Client: My target is a carrier domain-containing protein from Alteromonadales, possibly just one domain of it: MADFKEVYEEIVELILELKDFEEEDISAGMSFEELSLDSLDFIEMQVSMKKKFQVVIKPEVFESGEISTLSQMCDYVVSLQEEAVA

My starting binder is an antibody Fv: VH: QVQLVQSGAEVKKPGASVKVSCKASGYDFTSRAIGWFRQAPGQGLEWIGDIDPEDGETNYNEIFKGKATMTADTSTNTAYMELSSLRSEDTAVYYCSRSLSSGLFAYWGQGTLVTVSS VL: DIQMTQRPDSLSASVGDRVTMSCKSSQSLYDSYYNDNSLTWYQQKPGQPPKLLIYWASARASGVPDRFSGSGSGTDFTFTISSLQPEDIATYYCQNNLNLPLTFGQGTKVEIK

Predicted complex (target, then binder):
Amino acid sequence: MADFKEVYEEIVELILELKDFEEEDISAGMSFEELSLDSLDFIEMQVSMKKKFQVVIKPEVFESGEISTLSQMCDYVVSLQEEAVA
Amino acid sequence: QVQLVQSGAEVKKPGASVKVSCKASGYDFTSRAIGWFRQAPGQGLEWIGDIDPEDGETNYNEIFKGKATMTADTSTNTAYMELSSLRSEDTAVYYCSRSLSSGLFAYWGQGTLVTVSS
Amino acid sequence: DIQMTQRPDSLSASVGDRVTMSCKSSQSLYDSYYNDNSLTWYQQKPGQPPKLLIYWASARASGVPDRFSGSGSGTDFTFTISSLQPEDIATYYCQNNLNLPLTFGQGTKVEIK
């Protein structure tokens, strides 16, 4: 199972592929809005998390606003791994 | 949903010990650290320490070493914090809290009042 | 150990007022790995446990209203309630989440006039 740090590294790497940021421009507390993520980017994130961590992120997670920052997303992905094991 | 339910209030005499329990539910108990915090009447919060329920590894605030002992029982999903050699200044509300994977303490028990009086 | 100092100790304001308080740490809370500041704000109402409001100095926790915000970096941090509501009567604590021991400010008590 991946920990917070491992998930954070993978999501940052994905953001760098999808957006025009430098690594030093990304910080753990940034919101999805500050990261300029759109609905297509969320689809990319869902696909990547399923392939790399075998977790399924439902689309309404992004729509509800319950998860809205990079740090929150990382905590959420780690928690989904634990639900799948249990 | 994550819940932390603590044992009830305690009244103790100086020199006694107390063991506060924190029963966790709604998640895999071994997956996250349990932190313990103290708040004396009218005062701010102090971190006592934390415990990893998976292997029992602990971190203690130096000022509580020798005073507090944290344990976890994975068969009952319950964390414990024992205070020894109680004094009147140990009178406080004691909280348990569960960390997020990021290390933030976001889920809190209701608190346990421990009163130490002669 | 990282010392956390809050100002003011208490304040009184009217409903709808903008409320601001400060938190200073004795050492930088900057975490170079995450490129962010490991500073947390808690709200505590009488008889209740602390509630996490802000983390990474400025990120709002889930379900926390927009009127609550945090800012600052390094050693200097600010917490703001943009329009004070009656339910915001509480003590607010900043917390060092960078290094052990975890340490808290002494709190800022907010009351309604």

Where do they meet?

Consultant: I number each chain sequentially, prefixing heavy-chain residues with H: and light-chain residues with L:, and leaving the target's unprefixed. CDR-H3 sits against the helical residues Phe4, Asp75 and Val78, while CDR-H1 reaches Glu82. CDR-L1 spans the first helix and the loop around Ser27, and the CDR-L2 region covers Gly29, Ser71 and Gln72. All structures and outcomes here are computed, with no experimental confirmation.

Client: What does the first round, H:Leu100→Tyr with L:Tyr33→Trp, do?

Consultant: Predicted affinity is far lower. Originally H:Leu100 rests against Asp75, while L:Tyr33 touches Lys5 and hydrogen-bonds to Glu9. The variant cannot be placed reliably, so crowding by the larger rings is only a guess. The starting design remains our baseline.

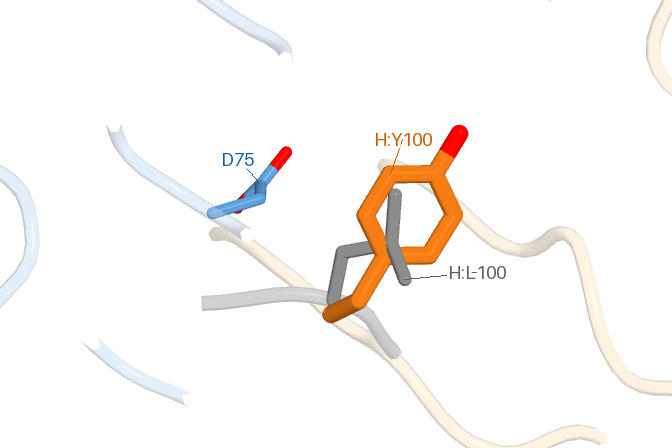
H:Leu100→Tyr beside Asp75, overlaid on the earlier pose, with the old side chain gray, the new one orange and the target's residues blue. Only one of the repeated predictions is pictured each time, with dashes for its possible hydrogen bonds; the discussion ignores those that don't recur across predictions.

Client: And H:Ser101→Met with H:Ser102→Tyr?

Consultant: The modelled interaction gets much weaker. Both serines lie against Phe4 and hydrogen-bond to Asp75 through backbone and side chain. No dependable binding geometry emerges for the variant, but small hydroxyl groups plausibly suit this carboxylate better than bulky replacements.

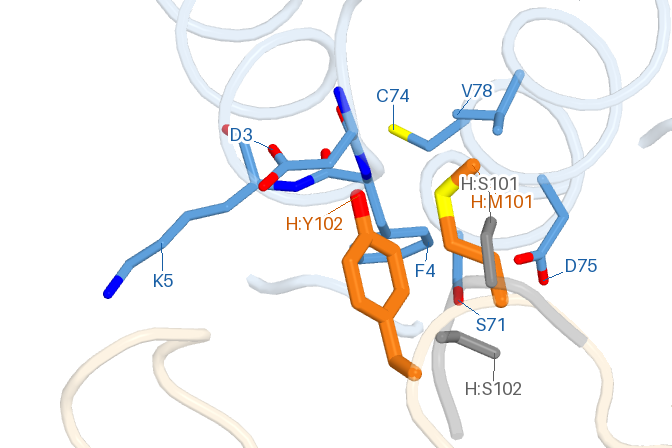
H:Ser101→Met and H:Ser102→Tyr overlaid on the earlier pose, near Phe4, Asp75 and Val78.

Client: What about H:Arg32→Gln with L:Asn35→Lys?

Consultant: Predicted affinity is higher, and both mutations enter the baseline. H:Gln32 replaces a salt bridge to Glu82 with a hydrogen bond. L:Lys35 gives up hydrogen bonds to the Glu24 and Ile26 backbone and lies along Glu23, Glu24 and Ser27. A positive charge may suit that acidic patch, though either mutation could be responsible.

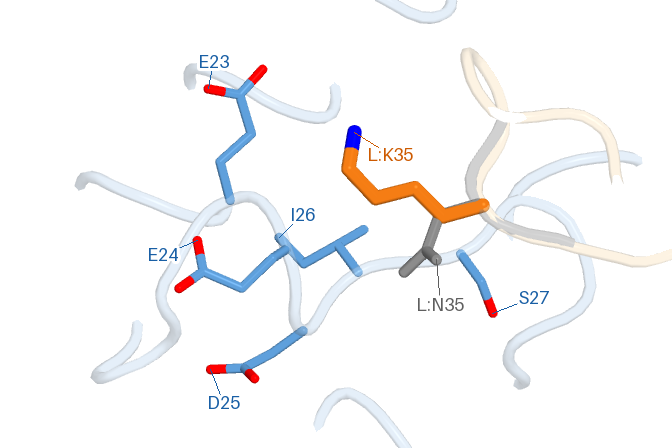
L:Asn35→Lys beside Glu23, Glu24, Ile26 and Ser27.

Client: How does L:Tyr33→Arg with L:Ala61→Asp fare?

Consultant: Predicted affinity is essentially unchanged, so the baseline stays. L:Arg33 loses tyrosine's Lys5 contact and Glu9 hydrogen bond, and only grazes Tyr8. L:Asp61, like alanine, hardly reaches Gln72, although L:Ser62 gains a hydrogen bond there. Either the tyrosine's contacts are dispensable or the changes offset each other.

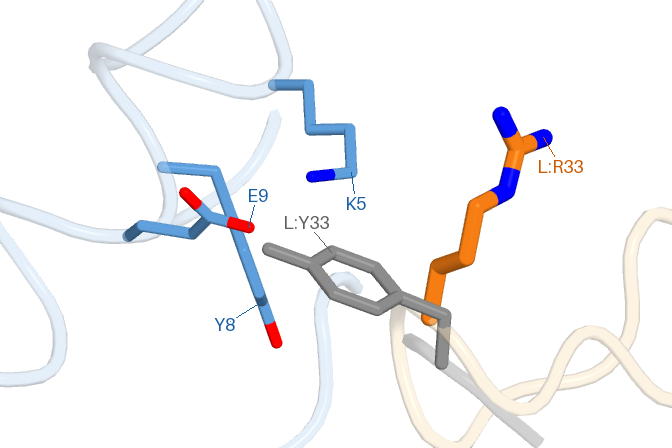
L:Tyr33→Arg with Lys5, Tyr8 and Glu9.

Client: What comes of H:Asp28→Leu with L:Ser38→Ala?

Consultant: The pair is predicted to strengthen binding and is carried forward. Neither original residue has a lasting target contact; afterwards H:Leu28 just brushes Glu82, and L:Ala38 still has none. Removing a negative charge near an acidic target might help, but the contacts don't explain the gain.

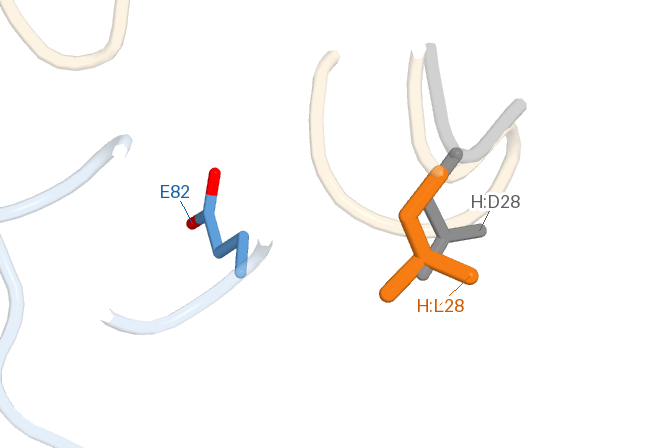
H:Asp28→Leu near Glu82.

Client: And H:Ser101→His with L:Tyr33→Trp?

Consultant: The modelled interaction gets weaker. H:His101 keeps the backbone bond to Asp75, but its side chain bonds to Glu82 instead, and H:Gln32 loses its own bond there. L:Trp33 still touches Lys5 and Tyr8 but drops Glu9. Since the arginine variant loses Glu9 without a net penalty, I suspect the histidine, though this round doesn't isolate it.

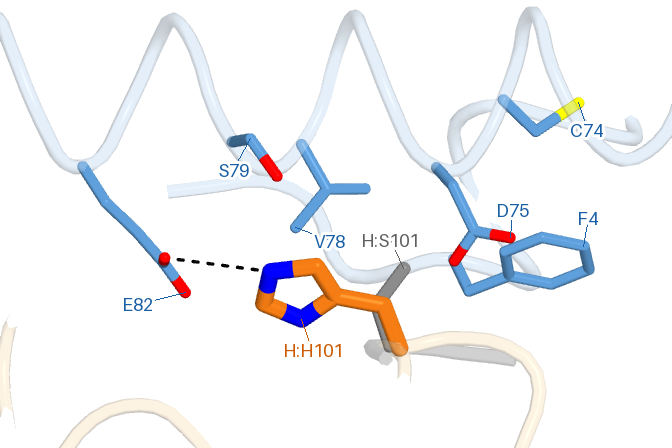
H:Ser101→His among Phe4, Asp75, Val78 and Glu82.

Client: What does L:Asp36→Thr do alone?

Consultant: It lowers predicted affinity. The aspartate hydrogen-bonds to Ser27 and the Gly29 backbone, whereas threonine only skims that loop. L:Tyr33 also loses its packing against Glu9. The loop seems to favor a carboxylate that can reach it and accept hydrogen bonds, despite the target's overall acidity.

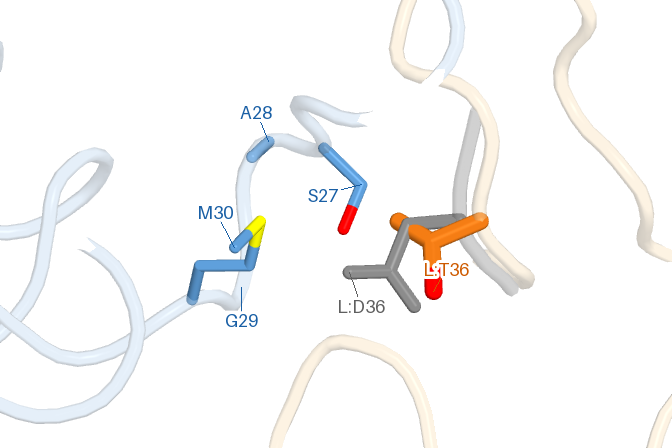
L:Asp36→Thr beside Ser27, Ala28 and Gly29.

Client: How about H:Leu100→Arg with L:Trp56→Ala?

Consultant: Predicted affinity is much lower. H:Arg100 turns simple contact with Asp75 into a salt bridge, but L:Ala56 loses the indole's packing against Ala28 and Gly29 and its hydrogen bond to Ser71. The binder shifts, and the H:Ser101 backbone bond to Asp75 and the H:Ser31 bond to Glu82 disappear. Either mutation could drive this, and the new salt bridge doesn't compensate.

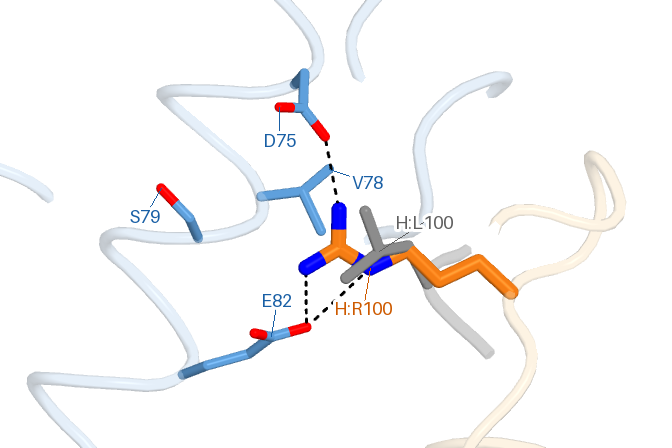
H:Leu100→Arg near Asp75, Val78 and Glu82, with the old binder overlaid on the new pose.

Client: And L:Asp36→Glu with L:Tyr55→Leu?

Consultant: Together they are predicted to weaken binding greatly. L:Glu36 preserves the bonds to Ser27 and Gly29. At the framework position, L:Leu55 loses tyrosine's hydrogen bonds to Thr69 and Gln72 and scarcely meets Ser71. That makes the missing tyrosine the likelier cause, without clearing the glutamate.

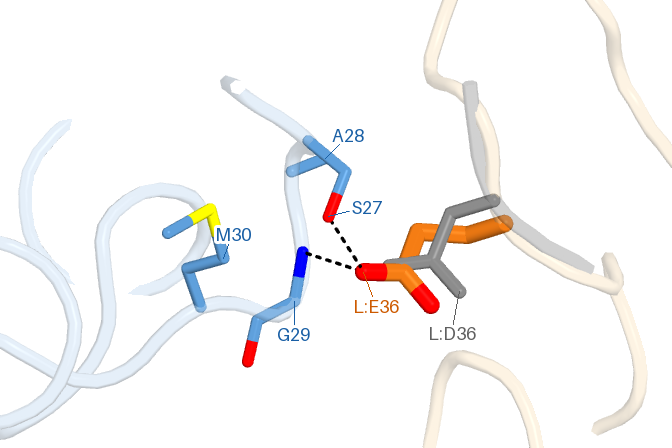
L:Asp36→Glu beside Ser27, Ala28 and Gly29.

Client: What happens with L:Tyr34→Phe and L:Ala61→Lys?

Consultant: Predicted affinity is lower. L:Phe34 retains contact with Phe4, Tyr8 and Ala28, including the backbone bond to Ala28, and adds Lys5. L:Lys61 stays at the fringe of Gln72, as alanine does. These contacts offer no clear reason for the decline.

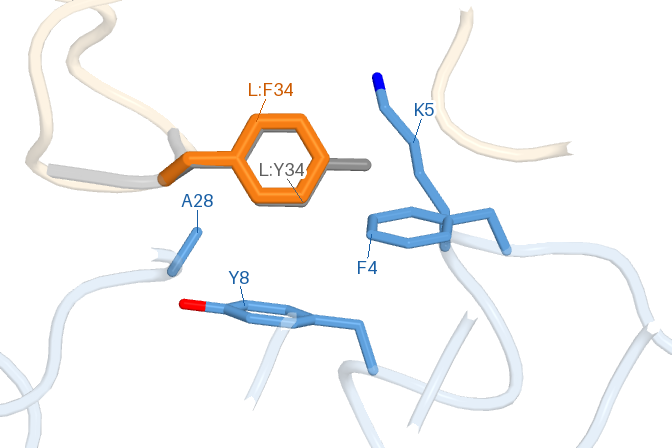
L:Tyr34→Phe among Phe4, Lys5, Tyr8 and Ala28.

Client: What about L:Ala61→Tyr alone?

Consultant: The modelled interaction gets stronger, and L:Tyr61 joins the baseline. Like alanine, it only brushes Gln72, but that residue now hydrogen-bonds to L:Ser62 instead of L:Tyr55. The benefit may be indirect. The L:Ser62 bond also appears in variants that don't improve, so it is an incomplete explanation.

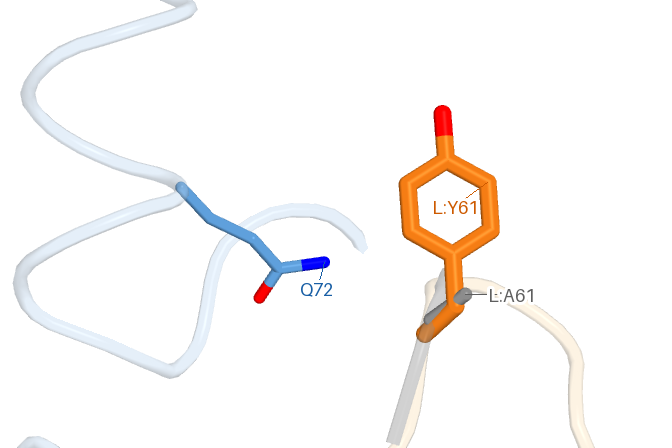
L:Ala61→Tyr near Gln72.

Client: How does L:Trp56→Gln with L:Ser62→Glu turn out?

Consultant: Predicted affinity is far lower, and the variant's placement is uncertain. It removes the ring lying against Ala28 and Gly29, along with the serine that bonds to Gln72 and the Glu66 backbone. Lost packing and charge repulsion near Glu66 are both plausible causes.

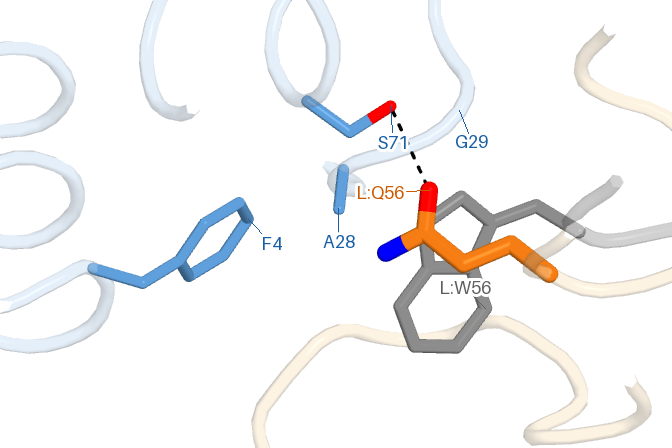
L:Trp56→Gln with Ala28, Gly29 and Ser71.

Client: And H:Arg98→Asn with L:Ala59→Trp?

Consultant: This round is predicted to weaken binding sharply. In the baseline, H:Arg98 forms a salt bridge with Glu82, and L:Ala59 lightly touches Gly29 and Thr69. Asparagine removes the charge and tryptophan may crowd the loops, but there is no trustworthy complex to check either idea.

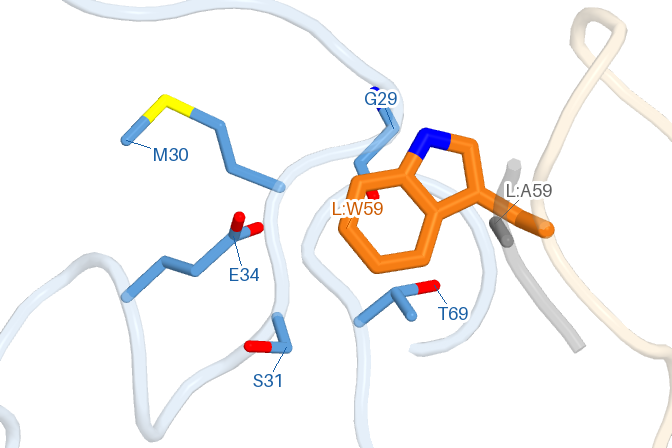
L:Ala59→Trp near Gly29, Met30 and Thr69.

Client: What does H:Ser102→Asn do by itself?

Consultant: It makes the modelled interaction weaker. Asparagine still touches Phe4 and gains a hydrogen bond to Ser71, but loses serine's backbone and side-chain bonds to Asp75. Being polar is apparently insufficient here: serine's short reach seems to matter.

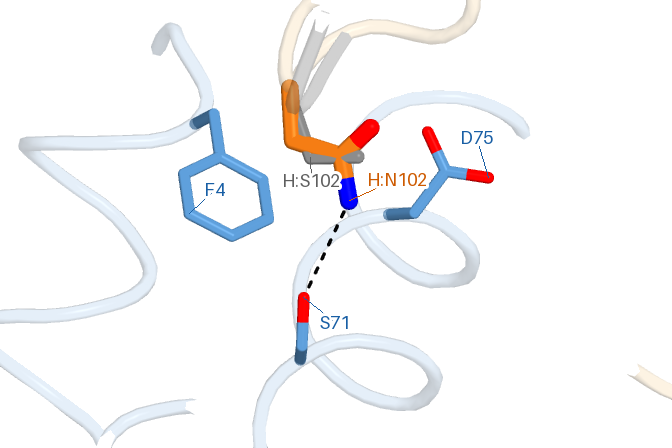
H:Ser102→Asn with Phe4, Ser71 and Asp75.

Client: What about H:Ser101→Phe with L:Tyr61→Thr?

Consultant: Predicted affinity is much lower, with no reliable arrangement of the complex. Phenylalanine cannot supply serine's side-chain bond to Asp75, and threonine removes the favorable tyrosine near Gln72. Every larger replacement of H:Ser101 so far accompanies a decline, though always alongside another mutation.

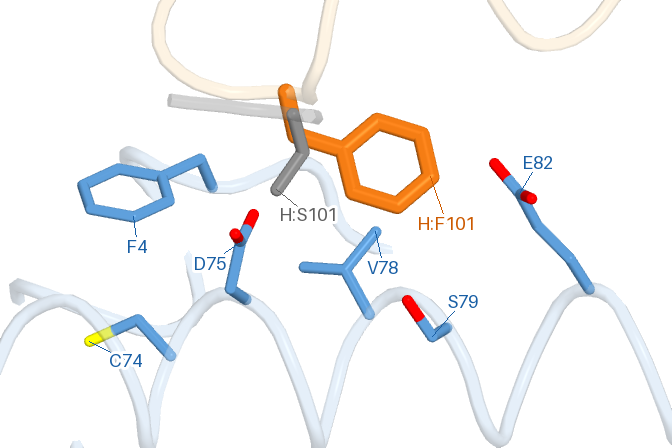
H:Ser101→Phe among Phe4, Asp75 and Val78.

Client: And L:Ser62→Tyr?

Consultant: That mutation alone is predicted to weaken binding greatly. Tyrosine still lies against Glu66, but the hydrogen bonds to its backbone and to Gln72 vanish. The ring probably carries the hydroxyl too far out to stand in for serine's.

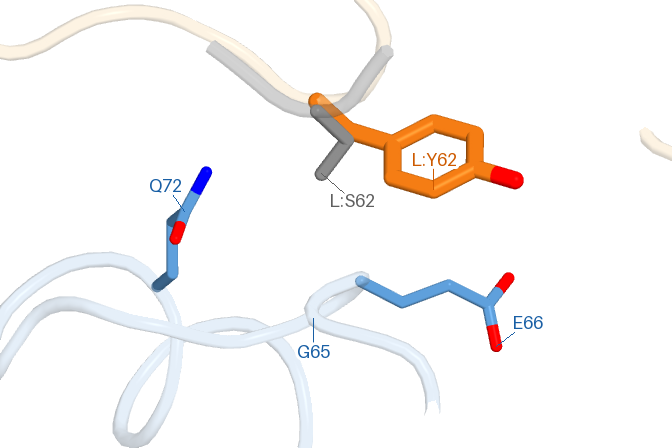
L:Ser62→Tyr beside Gly65, Glu66 and Gln72.

Client: How does H:Leu28→Phe with L:Trp56→Tyr fare?

Consultant: The modelled interaction gets far weaker, and the new contacts cannot be assigned with confidence. H:Leu28 only grazes Glu82 and Val85, whereas L:Trp56 covers Ala28 and Gly29 and bonds to Ser71. Tyrosine may fail to match the indole's shape, although the phenylalanine could contribute too.

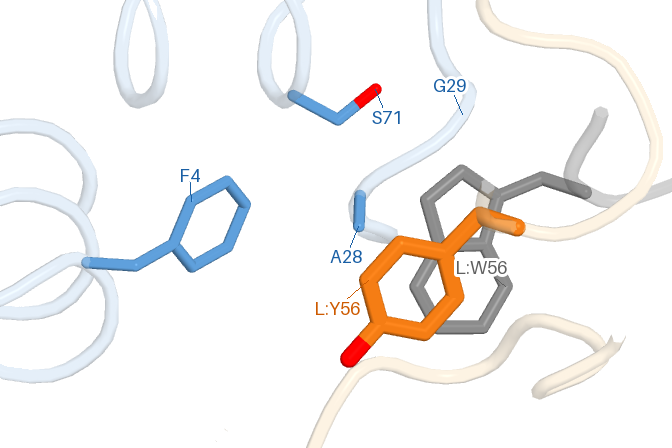
L:Trp56→Tyr with Ala28, Gly29 and Ser71.

Client: Which design comes out best overall?

Consultant: The baseline carrying H:Asp28→Leu, H:Arg32→Gln, L:Asn35→Lys, L:Ser38→Ala and L:Ala61→Tyr. Its predicted affinity is far higher than the starting design's, and its interface is modelled with confidence. Its sequence is: VH: QVQLVQSGAEVKKPGASVKVSCKASGYLFTSQAIGWFRQAPGQGLEWIGDIDPEDGETNYNEIFKGKATMTADTSTNTAYMELSSLRSEDTAVYYCSRSLSSGLFAYWGQGTLVTVSS VL: DIQMTQRPDSLSASVGDRVTMSCKSSQSLYDSYYKDNALTWYQQKPGQPPKLLIYWASARYSGVPDRFSGSGSGTDFTFTISSLQPEDIATYYCQNNLNLPLTFGQGTKVEIK

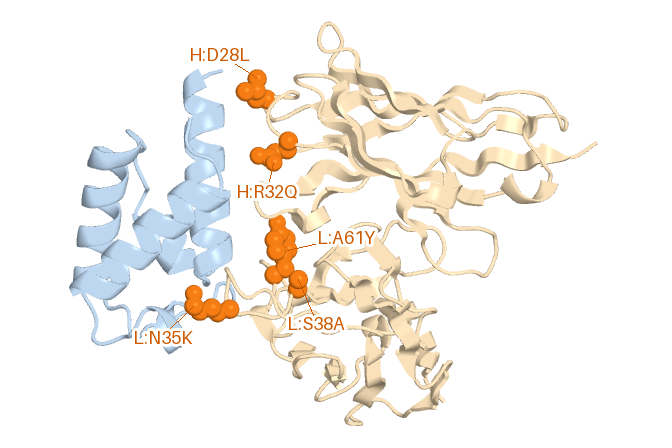
The whole final complex, with the target pale blue, the binder pale orange and side chains that differ from the start as orange spheres.

Client: So what does this target want from a binder?

Consultant: The predictions favor small hydrogen-bonding residues at close quarters: H:Ser101 and H:Ser102 against Asp75, and L:Ser62 by Glu66 and Gln72. They also favor the L:Asp36 carboxylate at Ser27 and Gly29. Single mutations support H:Ser102, L:Ser62 and L:Asp36, as well as the peripheral L:Tyr61.

Paired mutations suggest keeping the aromatics L:Tyr34 against Phe4 and Tyr8, L:Tyr55 by Thr69, and L:Trp56 over Ala28 and Gly29. Around the acidic edges, the favored design has H:Arg98 and polar partners for Glu82, L:Lys35 near Glu24, and a neutral residue in place of H:Asp28.

The predictions argue against enlarging those serines, replacing the tryptophan, or trading the Asp75 hydrogen bonds for new contacts nearby.